The binder covers a surface of helices and adjoining loops on the mannose-specific PTS EIIAB component of Lacticaseibacillus paracasei, where exposed leucines lie among polar side chains and a lysine. All structures and binding outcomes here are computed rather than measured.

Target sequence: MIKYMFVTHGELAKGMMDAVRLIMGEDQEIYIDSISHKTSIHNFGKKVANTIVELDEGDGVIVLTDLALASPYNQASLAYKRIGNTVKYKVIAGTNLPMMLEAVSQRLQGNNDIEDVTQRILMQGRDGVKEFFEELNKYTETNPRNGFVEGNENIT

Starting 90-residue minibinder: MDKEEVRKLLEGLEEALEMLRRGDPSYELKTEDSIGGLQVLIIIAQADDFLEEMFSKFDELGEAMEGASPEEFEEKLKEAIEAAEEILEN

This is the structural model for those sequences.
Amino acid sequence: MIKYMFVTHGELAKGMMDAVRLIMGEDQEIYIDSISHKTSIHNFGKKVANTIVELDEGDGVIVLTDLALASPYNQASLAYKRIGNTVKYKVIAGTNLPMMLEAVSQRLQGNNDIEDVTQRILMQGRDGVKEFFEELNKYTETNPRNGFVEGNENIT
Amino acid sequence: MDKEEVRKLLEGLEEALEMLRRGDPSYELKTEDSIGGLQVLIIIAQADDFLEEMFSKFDELGEAMEGASPEEFEEKLKEAIEAAEEILEN
């Protein structure tokens, strides 16, 4: 089984897991952790590396983080210096709710291919980022003259 | 080497210096985010001898700042800013 770890600034991880349980079921669990301005980043980096090793069941670990090039992502990325080749793992930044839902979905389907699961998570994260009027304008460009949308200031 | 991302992290270090000077307790986290980010960018860039030296310098500066007084922290933070500026110049 692929194991997941979700690491963020502040209370984001707790809030995201609340939404995941609401959508996917109350029994869904992902290991979460957080940093604050009181966190020793050195000790946090050690904790992240140790947690990746402890979570692994032989199919690897996917570390989900909130912000690229910030401490959760940086410490998970740099963890390979402590772990070496003992555990296969992936580090994803910019995690959104579509990504979390895909991670849970792939676990429920029993997908243990960490390369495939990682790419599916990234794809769902990108595909879930939309702006309604941009989507509507794409439709208008391919189907000119829709009276319901013409003249709306949000449509360019 | 992604110079635009290096510039953003340098700005992060400069913001951390301003935070430290005004007594904002977030200056330590802001510094560590920026230093760690610079080290990740160095790894991604398939570092040469210069960038390997900079990686080690950031490692030493980060360790020296852990638990340092505000005065010592500021000294090391200025050294980190100078190192990031050297990366942009090369």
């Amino acid at each position: 089984m692929i194991k997941y770890m979700f690491v963020t600034h502040g209370e984001l991880a707790k809030g995201m897991m609340d939404a995941v349980r609401l959508i996917m079921g109350e029994d869904q669990e992902i290991y979460i952790d957080s940093i604050s301005h009181k966190t020793s980043i050195h000790n946090f980096g050690k904790k992240v590396a140790n947690t990746i090793v402890e979570l692994d069941e032989g199919d690897g670990v996917i570390v989900l983080t909130d912000l690229a090039l910030a401490s959760p992502y940086n410490q998970a990325s740099l963890a390979y210096k402590r772990i070496g080749n003992t555990v296969k793992y992936k580090v994803i930044a910019g995690t959104n709710l579509p990504m979390m839902l895909e991670a849970v979905s792939q676990r429920l389907q029993g997908n243990n291919d960490i390369e495939d699961v990682t790419q599916r998570i990234l794809m769902q994260g990108r595909d879930g980022v939309k702006e309604f009027f941009e989507e509507l304008n794409k439709y208008t460009e391919t189907n000119p003259r829709n009276g319901f949308v013409e003249g709306n200031e949000n449509i360019t | 080497m992604d110079k635009e991302e290096v510039r953003k992290l340098l700005e992060g270090l400069e913001e951390a210096l301003e935070m430290l000077r005004r007594g904002d307790p977030s200056y330590e986290l802001k510094t560590e985010d920026s230093i760690g980010g610079l080290q990740v960018l160095i790894i991604i860039a398939q570092a040469d001898d210069f960038l390997e030296e900079m990686f080690s310098k950031f490692d030493e500066l980060g360790e020296a700042m852990e638990g340092a007084s505000p005065e010592e922290f500021e000294e090391k933070l200025k050294e980190a800013i100078e190192a990031a500026e050297e990366i942009l110049e090369n």

Each variant is compared with the template, the best design so far, from which it is made.

## Variant 1

With L9→G, G37→P, V40→M and F55→Y, the binder is predicted to bind far worse. In the template, V40 on helix 2 rests against target L69, N74 and L78, and F55 on helix 3 meets L78 and K81. The variant cannot be placed reliably. Glycine in helix 1 and proline in helix 2 may destabilize those helices where they graze target L69.

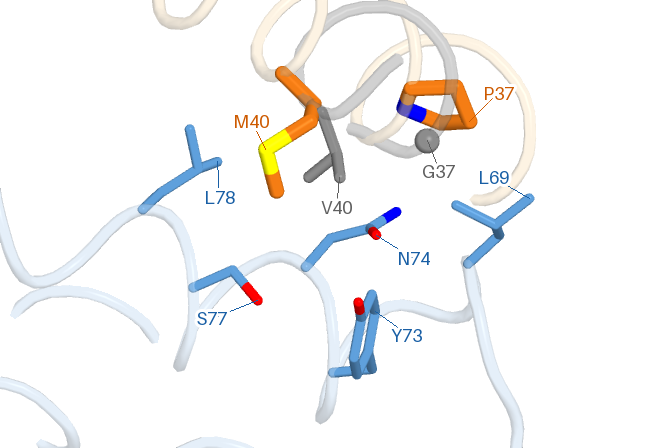
V40→M and G37→P are shown with old side chains in gray, new ones in orange, and target residues, including L69, N74 and L78, in blue. Each close-up shows one of several predicted models, with close polar atoms joined by dashes; the text follows the consensus of the predictions, so the two can differ.

## Variant 2

The S26→R, E32→D, D33→H and G37→N variant, modelled with the target, appears to be a much weaker binder. All four replacements lie in helix 2, where template D33 contacts target A70 and hydrogen-bonds to S71 and N74. No dependable complex emerges, but histidine may fit poorly where the small aspartate accepts hydrogen bonds.

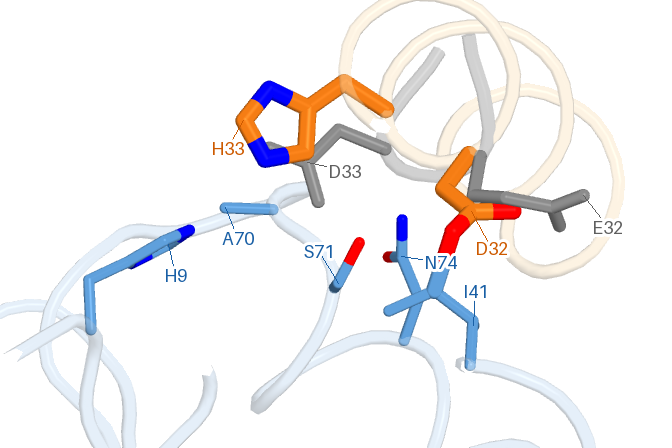
D33→H and E32→D appear beside target I41, A70, S71 and N74.

## Variant 3

After E32→R and V40→W, predicted binding is sharply reduced. Template E32 lies against target I41, and V40 sits among L69, N74 and L78. The charge reversal or the bulky indole could disturb the seating of helix 2, although the variant's placement is too uncertain to tell.

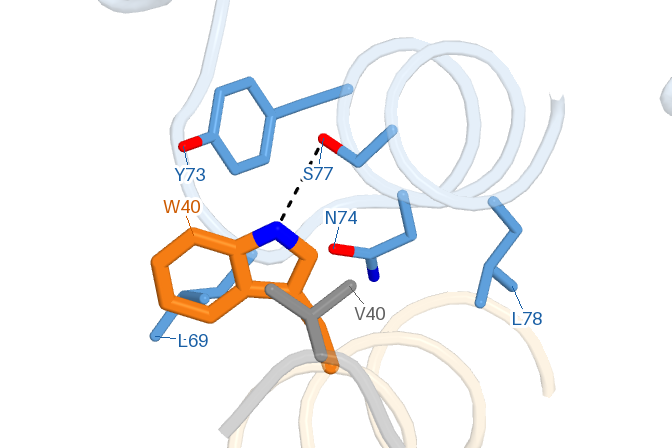
V40→W is shown with target L69, N74, S77 and L78.

## Variant 4

Given L41→K and F55→W, the variant is expected to fall short of the template in binding. Binder K41 still touches target L69, but brings a charge toward a nonpolar side chain. W55 keeps target K81 and loses L78, while binder D33 loses its backbone hydrogen bond to S71. Poorer coverage of the two leucines may contribute.

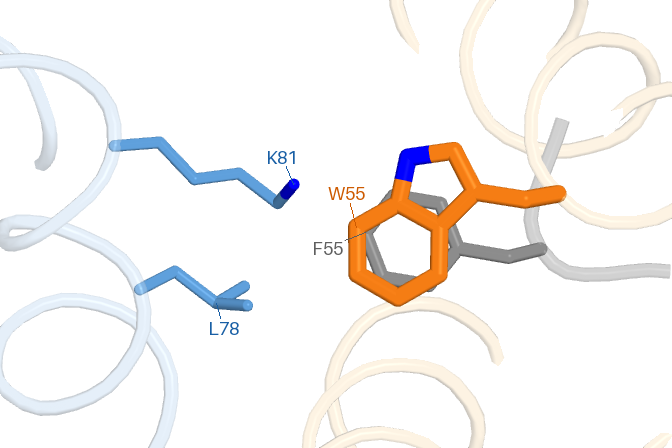
F55→W appears beside target L78 and K81.

## Variant 5

With E32→T, D33→L, V40→Y and E66→T, modelled binding drops. The binder sits differently, and none of the four new residues keeps a steady hold on the target. Leucine cannot reproduce the side-chain hydrogen bonds from D33 to target S71, and the bond from binder loop residue E66 to target S40 also disappears. These losses may encourage the shift.

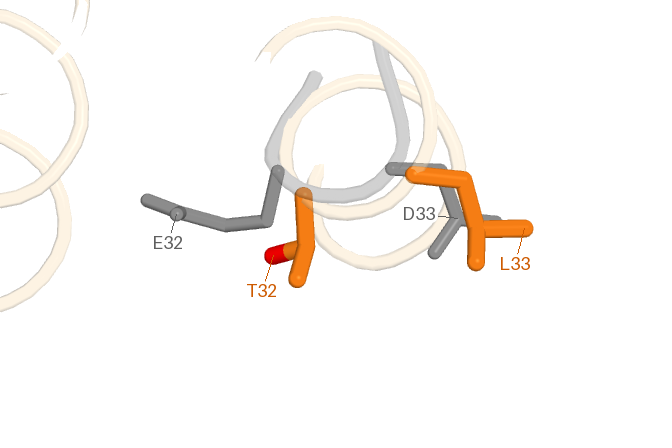
D33→L and E32→T are shown with the old binder superimposed on the new pose.

## Variant 6

Within the binder, P25→Q and F55→K decrease predicted affinity. Loop residue Q25 preserves the contact with target H37. K55, however, puts a positive charge near target K81, where phenylalanine lay against both K81 and L78. Repulsion and lost nonpolar contact are plausible causes.

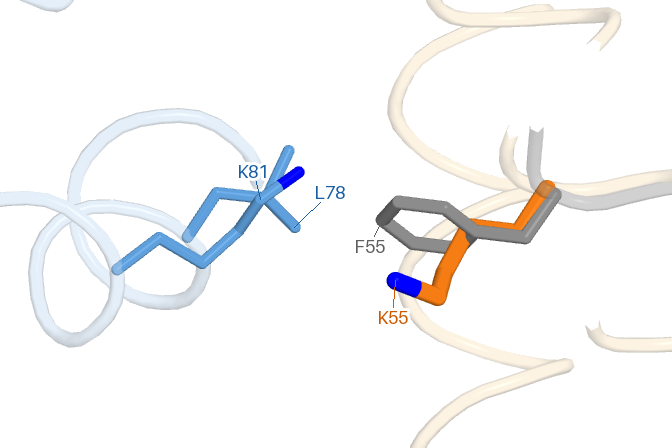
F55→K is drawn with target L78 and K81.

## Variant 7

As for L29→Y, E32→A, G36→D and I43→D, the binder ends up with far worse predicted binding. Along helix 2 of the template, L29 skims a patch including target H37 and I41, G36 lies near N74 and L78, and I43 brushes Y80 and K81. The variant has no trustworthy placement. Added bulk at 29 and 36, or carboxylates near nonpolar surface, may be responsible.

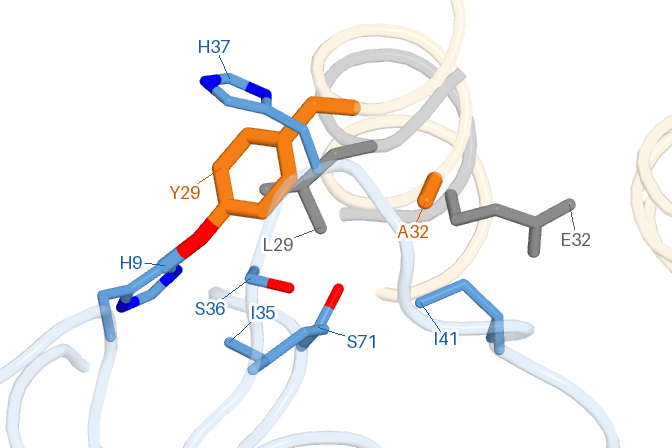
L29→Y and E32→A appear with target H9, H37, I41 and S71.

## Variant 8

The E28→K and G37→Y variant is modelled as a stronger binder. On helix 2, Y37 lies against target L69 and N74, which glycine only grazes, whereas position 28 has no steady contact before or after. The ring plausibly fills unused space, although its effect is not isolated.

Elsewhere, binder I43 settles against target L78 and K81, and E52 forms a salt bridge with K81. Binder V40 loses L69, and D33 gives up part of its contact with S71. This variant becomes the template, carrying both replacements forward.

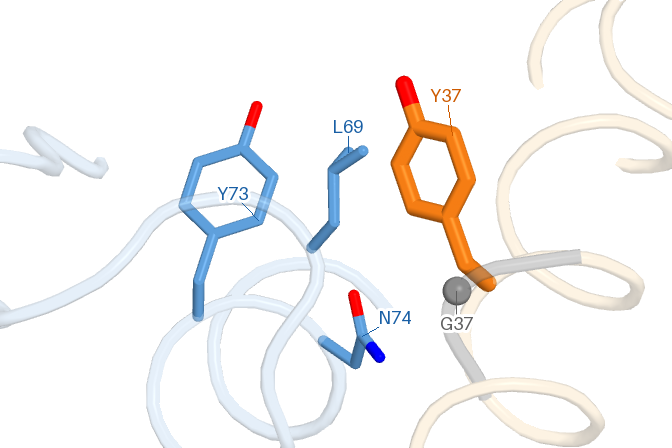
G37→Y is shown beside target L69, Y73 and N74.

## Variant 9

After D33→E, V40→F, E52→S and E66→F, computed binding is greatly reduced. Template E66 hydrogen-bonds to target S40 and the backbone of I41 and H42, at a helix start well suited to a carboxylate. A phenyl ring cannot do this, nor can S52 form a salt bridge with target K81. Both explanations are tentative, since the complex is poorly defined.

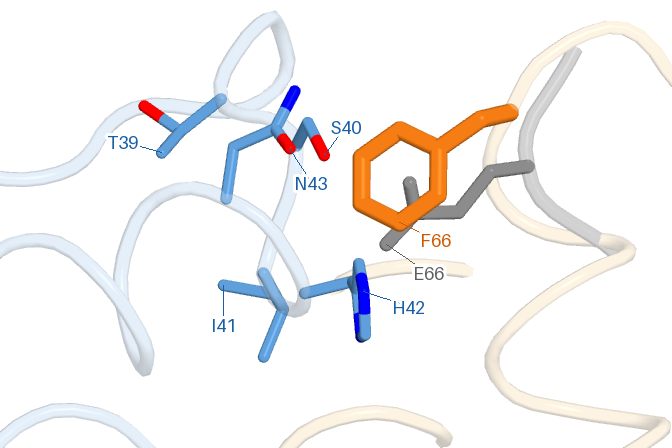
E66→F is overlaid on the template's pose near target S40, I41, H42 and N43.

## Variant 10

Given Y37→F, F55→W, E63→S and E66→R, binding is expected to fall far below that of the template. There, E63 on helix 3 touches and hydrogen-bonds to target H42. Serine may be too short to follow, and arginine at 66 cannot accept hydrogen bonds as glutamate does. No reliable arrangement is available to confirm either idea.

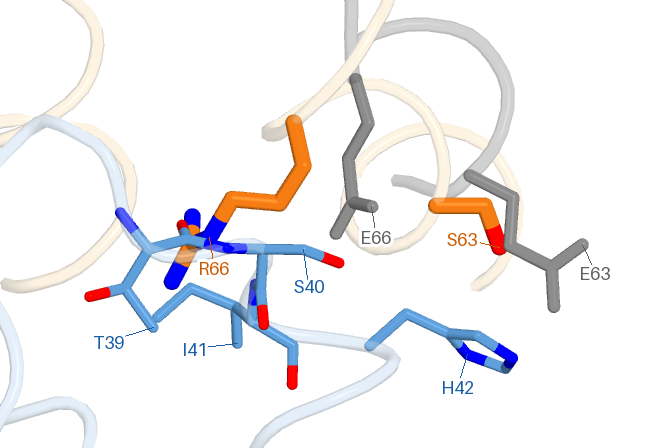
E66→R and E63→S are superimposed on the template's pose beside target S40, I41 and H42.

## Variant 11

With S26→D, G36→S, E52→Y and E63→Q, modelled binding drops steeply, and the binder's position becomes uncertain. The replacements remove the acidic partners of target K81 and H42. Serine at 36 may also crowd the close approach of helix 2 to target N74 and L78.

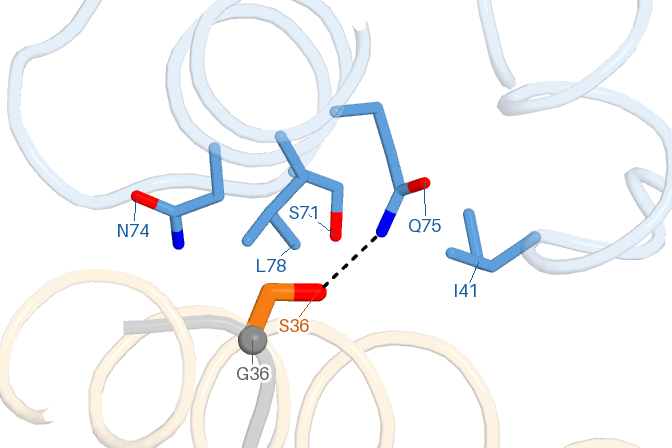
G36→S appears with target S71, N74, Q75 and L78.

## Variant 12

Together, V40→I and E66→D decrease predicted affinity. I40 retains valine's contacts with target N74, S77 and L78, but binder I43 loses L78. D66 still bonds to target S40, yet no longer reaches the backbone of I41 and H42. In this setting, the shorter acid may engage the helix start less well.

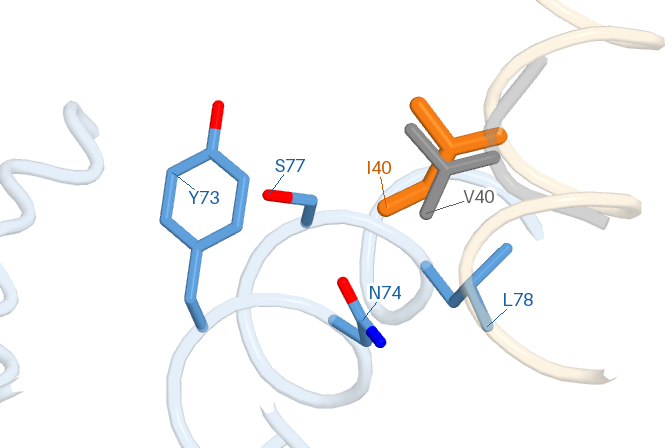
V40→I is drawn with target Y73, N74, S77 and L78.

## Variant 13

With E52→Q and E66→A, the binder is predicted to bind far worse and finds no well-defined placement. Glutamine lacks the charge for the salt bridge with target K81, and alanine lacks the group that bonds to S40, I41 and H42. Neither adds appreciable bulk, which suggests that one or both carboxylates matter.

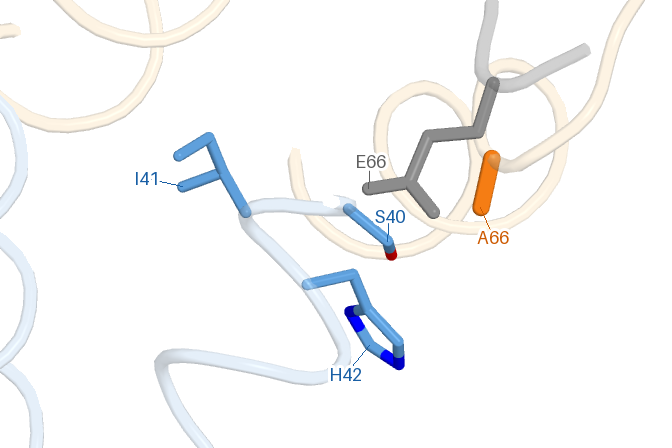
E66→A is shown near target S40, I41 and H42.

## Variant 14

The P25→H and S26→Y variant appears, in the modelled complex, to be a weaker binder. Both template residues, where a loop leads into helix 2, lightly touch target H37, and neither new ring makes a lasting contact. Such small losses do not clearly explain the result.

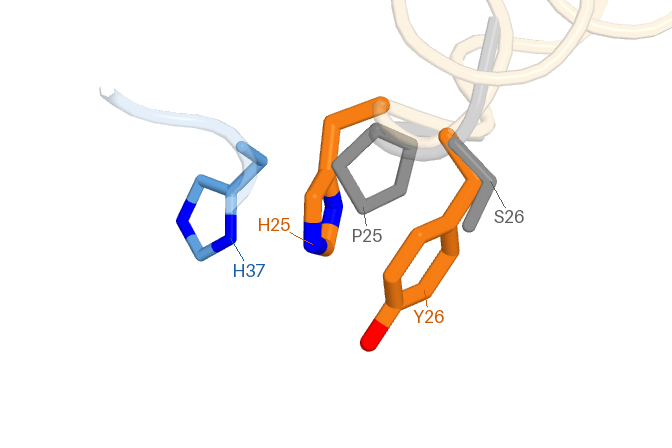
S26→Y and P25→H appear with target H37.

## Variant 15

After E32→Y, V40→I, F55→Y and E66→D, predicted binding improves. Y32 keeps the contact with target I41, I40 with N74, S77 and L78, and Y55 with L78 and K81. D66 rests against target S40 and H42 and hydrogen-bonds to the backbone of I41, H42 and N43, apparently capping that helix. Binder P25 and L29 gain contact with target H37 and I41 respectively, and D59 bonds to H42, while L29 loses H37 and I43 loses L78.

The same I40 and D66 fare worse in variant 12, so one or both tyrosines appear to make the difference, perhaps by adjusting how the binder sits. All four replacements are kept.

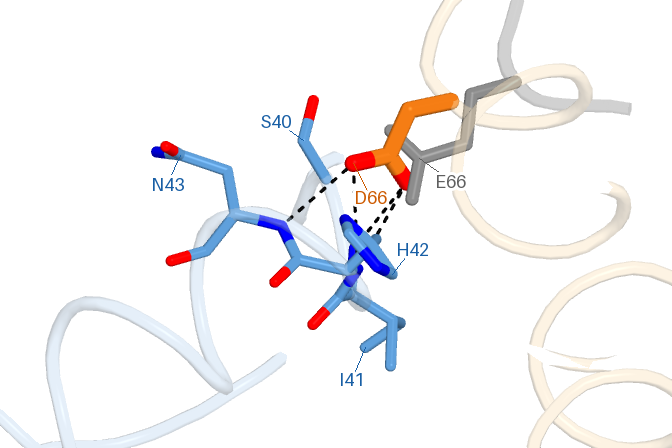
E66→D is shown with target S40, I41, H42 and N43.

## The resulting design

Variant 15 is the best design overall, with a confidently modelled interface and far better predicted binding than the start. It carries E28→K, E32→Y, G37→Y, V40→I, F55→Y and E66→D.

Final sequence: MDKEEVRKLLEGLEEALEMLRRGDPSYKLKTYDSIGYLQILIIIAQADDFLEEMYSKFDELGEAMDGASPEEFEEKLKEAIEAAEEILEN

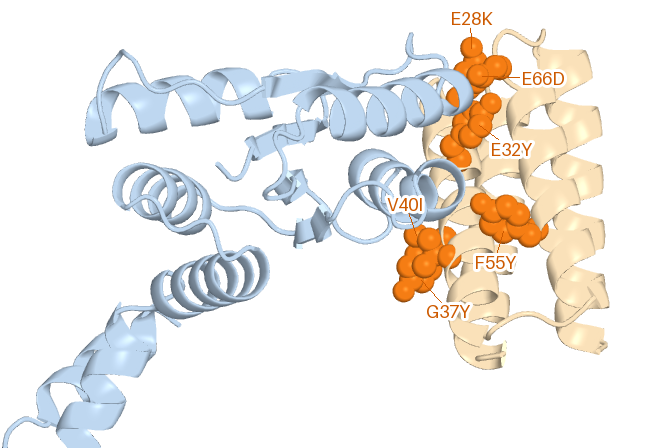
The whole complex shows the target in pale blue and the binder in pale orange, with side chains that differ from the start as orange spheres.

The predictions favor a binder that covers the target's exposed nonpolar residues: tyrosine at 37 against L69, tyrosine at 32 and leucine at 29 against I41, valine or isoleucine at 40 against L78, and phenylalanine or tyrosine at 55 across L78 and K81. Around these they favor acids, with binder D33 at target S71, E52 at K81, D59 and E63 near H42, and a carboxylate at 66 that reaches the backbone of the helix beginning at I41.

They disfavor positive charge facing target K81, loss of the acids at 33, 52, 63 or 66, aromatic bulk at 40, tryptophan at 55, a side chain at 36 and helix-breaking replacements. Because every variant combines replacements, these preferences are inferences, and the best side chain at one position can depend on the others.